# Editing a minibinder against an OmpR/PhoB-type domain

The target is an OmpR/PhoB-type domain-containing protein from Actinomycetota: MANSPLGPAETAVLRVLVDRVGRVTGRPDLNRLAGLDGSERRCDAALVTLRRLLGPGSIKTIRRRGWMLSEQSVDSARFLLDSRR

The starting design is a 93-residue minibinder: SENEGYMEIIAVKPTKKGRIYVSVIKFPDLDGDDPNYKQYAVKVVEAPNSYLGFGDKLGFQDFKTYKEAKAAAEAYKKKGYKPYDAAEEAAQQ

Predicted complex (target, then binder):
Amino acid sequence: MANSPLGPAETAVLRVLVDRVGRVTGRPDLNRLAGLDGSERRCDAALVTLRRLLGPGSIKTIRRRGWMLSEQSVDSARFLLDSRR
Amino acid sequence: SENEGYMEIIAVKPTKKGRIYVSVIKFPDLDGDDPNYKQYAVKVVEAPNSYLGFGDKLGFQDFKTYKEAKAAAEAYKKKGYKPYDAAEEAAQQ
């Protein structure tokens, strides 16, 4: 946590996407698995922040379905998560 | 890509704990087929050093258009907030 640029919501969302790499995760599932309610679009805002940190193309929005972490970003995502330790 | 969203920091106000940032968020275009979808928001957050998209939340309001969100964020400059200057902030690191 002290060395990570991630807040709690961003961390929770990223863990879900890493655990589900290569799969599209819809907003209801993402909120449930990350432990977020829908207030203030927390899930959607976290994805904006995560994309800024991981770079273009890192998290893909699949219209009407959800989001997916790109395979090329998996190592970077794991590095960000491990920086908390 | 235009459907992935972005954050644009508009205004800032120094505090004892850091800075209050006023930003426009464009959310990812997951629900773009809904004509009532509010794809933009103004988010007001206090962060200790630099703003990465999170911190102590002070305010939130969503909007259907960029123009509305931008105008709402710009209005903070009438309340003693200063224009955000990324070069100035980086120089203070």

The site on the target is rich in arginine. A helical stretch presents R41, R42, D44, V48, T49, R51 and R52. Beside it lie the strand residues T61 and W67, with R63 and R64 in the loop between them. The starting binder covers this surface mostly with loops, while its F54 rests on the target's N-terminal segment.

Structures here are predicted, and each effect comes from a computed assessment of the interface, not a measurement. Every variant is compared with its parent, the best design up to that point.

## P28D

P28D ranks higher than the starting design and becomes the parent. The binder's loop proline lay against target D44, V48, T61 and W67. Aspartate stays against the last two, hydrogen-bonds to both and forms a salt bridge with target R51. Binder E4 also pairs with R51, though it gives up its hydrogen bonds to T61. A carboxylate probably suits this spot because a positive charge and two hydrogen-bond donors surround it.

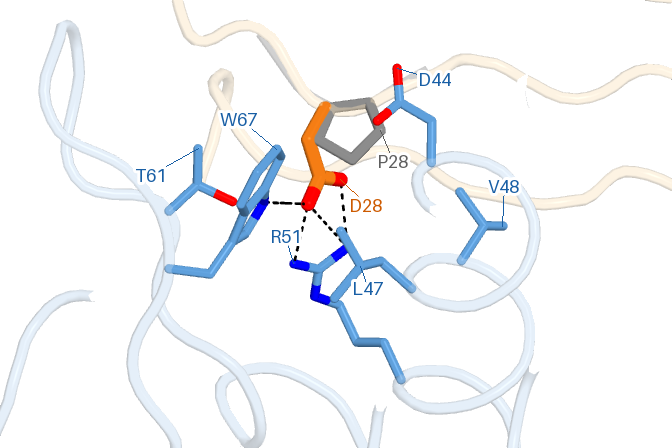
P28D with target D44, V48, R51, T61 and W67; the old side chain is gray, the new one orange and the target's residues blue. Throughout, dashed lines are the polar contacts of just the one model drawn; only those that persist from model to model count as bonds in the text.

## G32N/G53L

This pair of loop edits outperforms the parent in silico, and both are carried forward. N32 has no stable target contact, and the new leucine only grazes target T49. Elsewhere, binder D31 gains a salt bridge with target R64, and the backbone of binder S50 hydrogen-bonds to target R52. Replacing flexible glycines may steady the loops, but neither edit can be credited alone.

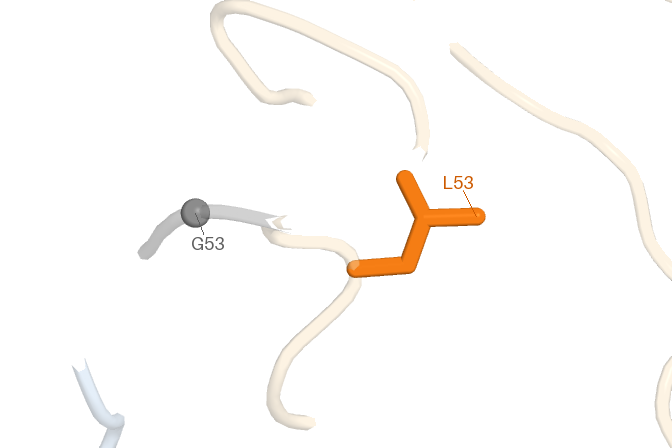
G53L, with the old binder overlaid on the new pose and no target residue near enough to draw.

## K26R

K26R is expected to be a much weaker binder and is dropped. Both side chains at this strand position merely brush target V48, and the charge is unchanged. The harm seems indirect: binder D29 pairs with target R51, E4 loses it, and binder N3 leaves target T61.

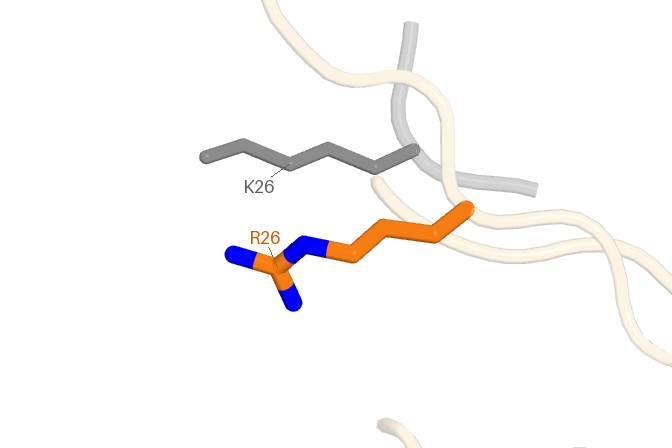
K26R, with no target residue near enough to draw.

## G5P/D28E

The predicted effect of G5P/D28E is strongly negative, so the parent stays. In the binder's N-terminal loop, proline loses glycine's light contact with target V48 and R51, and neighboring N3 and E4 lose their contacts too. E28 makes only a backbone hydrogen bond to R51, in place of aspartate's salt bridge and hydrogen bonds. Either a stiffer loop or an overlong acid could be responsible.

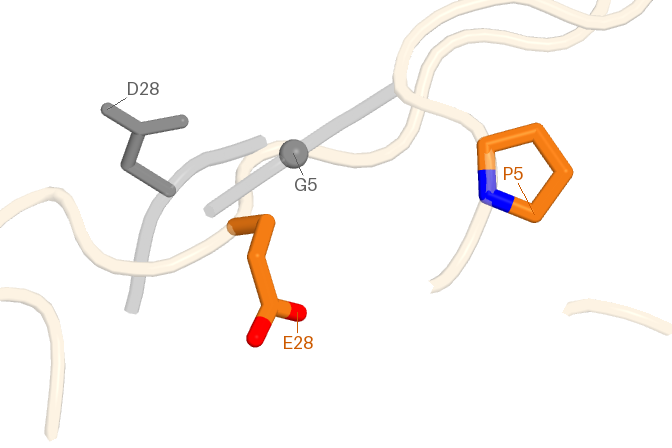
D28E and G5P, with the old binder overlaid on the new pose and no target residue near enough to draw.

## L30F/F60Y

L30F/F60Y ranks lower and is set aside. Binder L30 sat against target G66 and W67, with a backbone hydrogen bond to target R64. Phenylalanine spreads over more of that region but lacks the bond. On the binder's fourth strand, Y60 keeps little of F60's contact with target R41. Either loss might outweigh the broader packing.

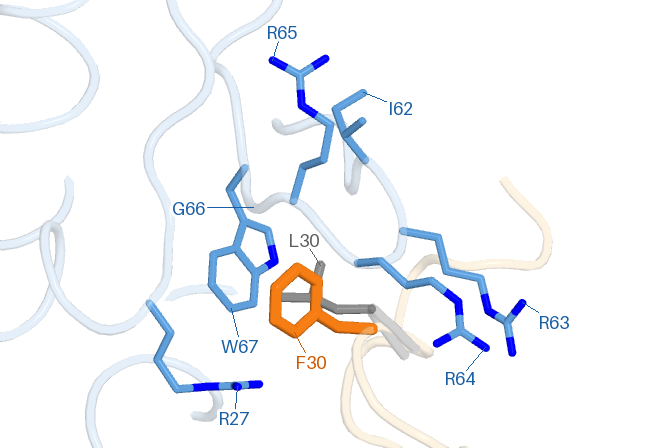
L30F with target R27, R63, R64, G66 and W67.

## E4W

E4W is predicted to weaken binding sharply and is not kept. Glutamate formed a salt bridge with target R51, whereas tryptophan lies against target P56 and makes a backbone hydrogen bond to R52. The binder shifts, and its D28 loses the salt bridge to R51 and the hydrogen bond to target T61. Binder D29 engages both residues, apparently without compensating.

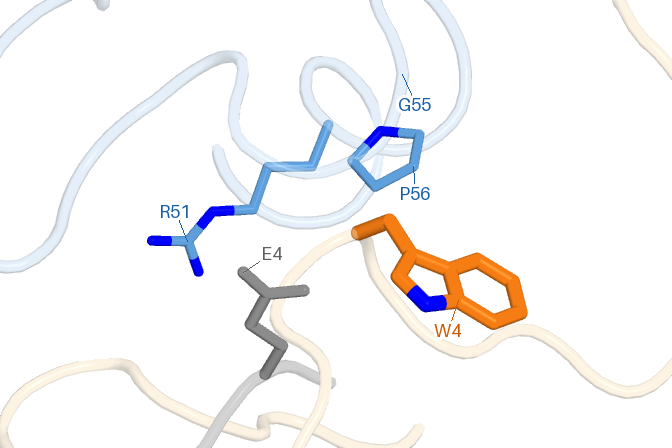
E4W with target R51, G55 and P56, the old binder overlaid on the new pose.

## I25P

I25P underperforms badly in silico and is discarded. Isoleucine, on the binder's second strand, covered the hydrophobic target V48. Proline only skims target A45, and binder M7 loses contact with target R52. Lacking a backbone NH, proline may also disturb the strand.

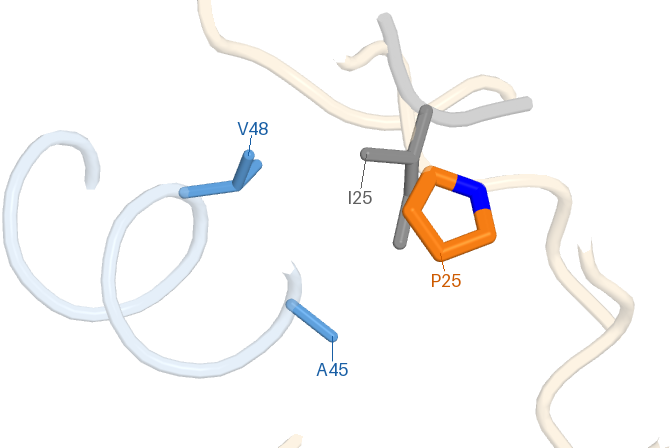
I25P with target A45 and V48.

## Y37F

Y37F ranks about level with the parent, which is retained. Removing the hydroxyl from this binder loop residue trades a hydrogen bond to target R41 for packing against R41 and R27. Binder D56 also gains a salt bridge with target R42. The hydrogen bond thus appears replaceable.

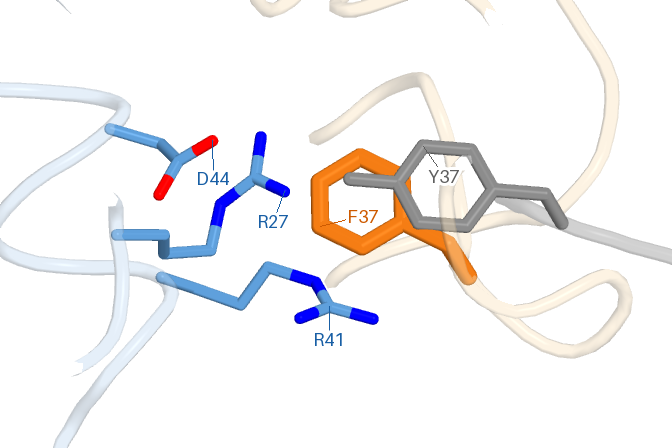
Y37F with target R27, R41 and D44.

## N3M

N3M is expected to be a weaker binder and is left behind. Binder N3 rested on target T61, but methionine finds no lasting partner. The pose moves, and binder D28 loses its salt bridge to target R51 and its hydrogen bonds to T61 and W67. The asparagine may help position that network.

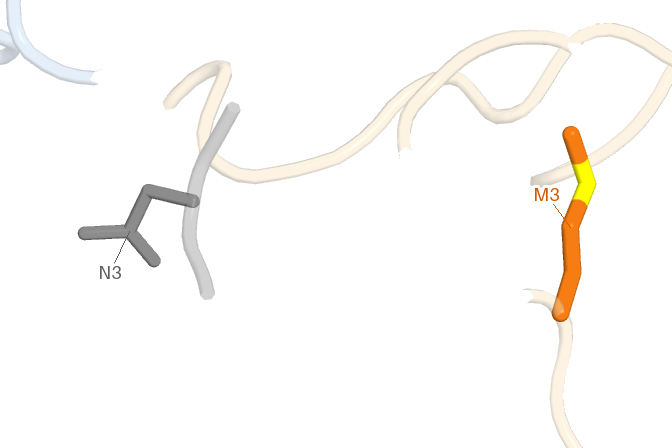
N3M, with the old binder overlaid on the new pose and no target residue near enough to draw.

## D28A

For D28A the predicted effect is large and negative, and aspartate stays. Alanine touches target T61 but cannot supply the salt bridge or side-chain hydrogen bonds. Binder D31 also loses its pairing with target R64. New hydrogen bonds from binder E4 to target R51 and T61 seem a poor substitute.

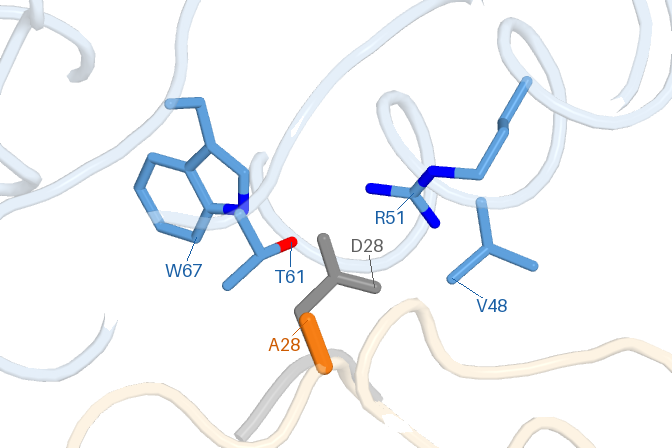
D28A with target V48, R51, T61 and W67.

## D28Q

D28Q ranks far lower and is rejected. Glutamine is polar, but longer than aspartate and uncharged. It keeps the packing on target W67 and none of the bonds to R51, T61 or W67. Polarity alone appears insufficient at this binder position.

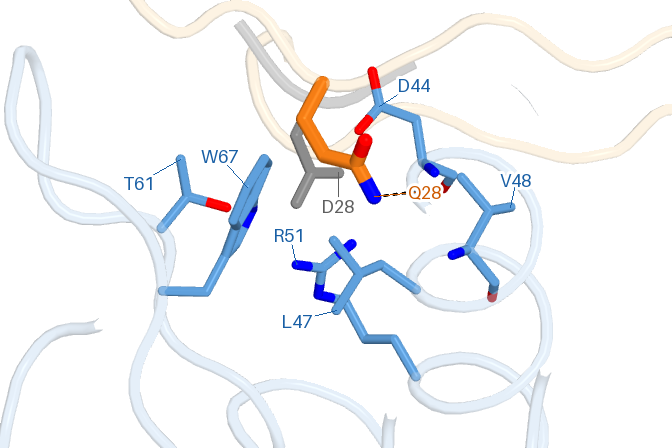
D28Q with target D44, V48, R51, T61 and W67.

## G5D

G5D is predicted to weaken binding greatly, leaving the parent unchanged. Where glycine made only light contact, aspartate packs against target V48 and R51 and forms a salt bridge with the latter. However, binder E4 loses R51 and binder N3 loses target T61. The added acid probably competes for an arginine that already has partners.

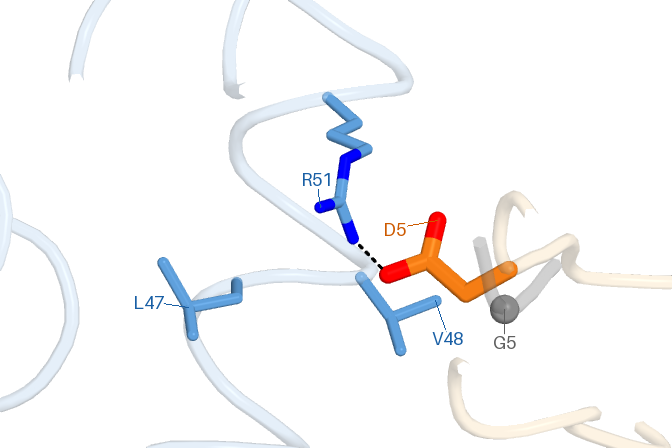
G5D with target L47, V48 and R51.

## L52A

L52A is expected to be a stronger binder and becomes the parent. This binder loop position hardly meets the target: leucine brushed target P5, and alanine brushes target S4. Elsewhere, binder Y37 gains a hydrogen bond to target D44, and binder D56 a salt bridge with target R42. Trimming the side chain may let the loop settle, though the local contacts do not explain the gain.

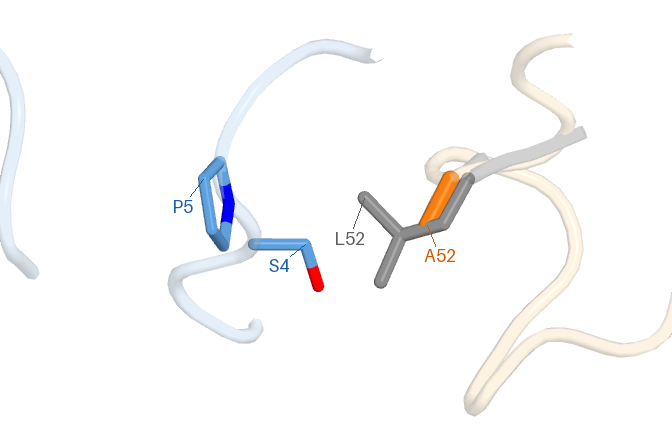
L52A with target S4 and P5.

## Y6M

Y6M underperforms the new parent in silico and is dropped. Both residues, on the binder's first strand, make only marginal contact with target V48. The contacts offer no explanation, though the ring might support the binder's own fold.

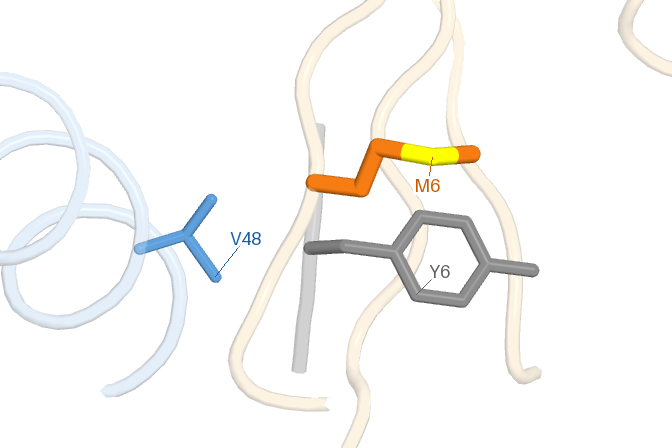
Y6M with target V48.

## D28M

The predicted effect of D28M is negative, so it is not adopted. Methionine packs against target L47, V48, R51, I59 and W67 and makes a backbone hydrogen bond to W67. Aspartate's salt bridge to R51 and hydrogen bond to target T61 are gone. Hydrophobic packing seems to repay only part of that loss.

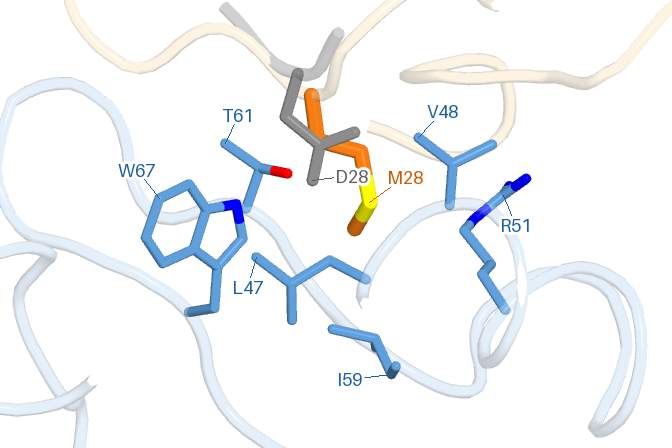
D28M with target L47, V48, R51, I59, T61 and W67.

## K43R

K43R is predicted to leave binding about the same, and the parent stands. Either basic side chain on the binder's third strand hydrogen-bonds to target T49. The binder's Y37 loses target D44 and its D56 loses target R42, suggesting that these links matter little.

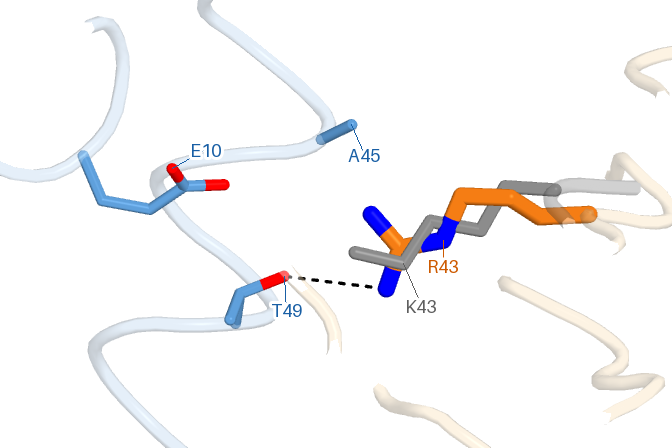
K43R with target E10, A45 and T49.

## The final design

The best design is P28D/G32N/L52A/G53L: SENEGYMEIIAVKPTKKGRIYVSVIKFDDLDNDDPNYKQYAVKVVEAPNSYALFGDKLGFQDFKTYKEAKAAAEAYKKKGYKPYDAAEEAAQQ

It ranks far higher than the starting design, and its interface is predicted with confidence.

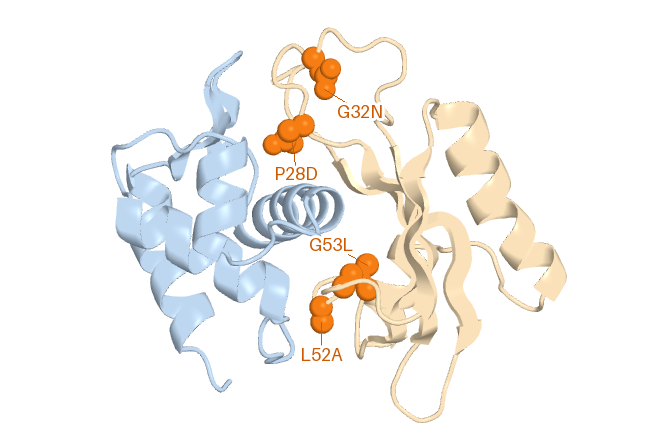
The final complex, with the target in pale blue, the binder in pale orange and the changed side chains as orange spheres.

## What this target wants

Above all, the predictions favor a short acid at binder position 28, where it joins target R51, T61 and W67. Alanine, glutamine and methionine all rank lower there. They also favor keeping binder N3 against T61, E4 paired with R51 and a hydrophobic I25 over target V48.

Around this center, binder F27 and F60 lie against target R41, L30 against W67 and F54 against the N-terminal segment, while D31 and D62 pair with target R64 and R41. None of these was edited alone, so their individual worth is unknown. Binder position 37 accepts tyrosine or phenylalanine, position 43 accepts lysine or arginine, and position 52 does better with alanine than leucine. N32 and L53 are favored as a pair.

The predictions argue against proline at binder position 25, tryptophan at 4, an extra acid at 5, methionine at 3 or 6, and arginine at 26. New contacts rank poorly here when they come at the expense of the existing network around target R51.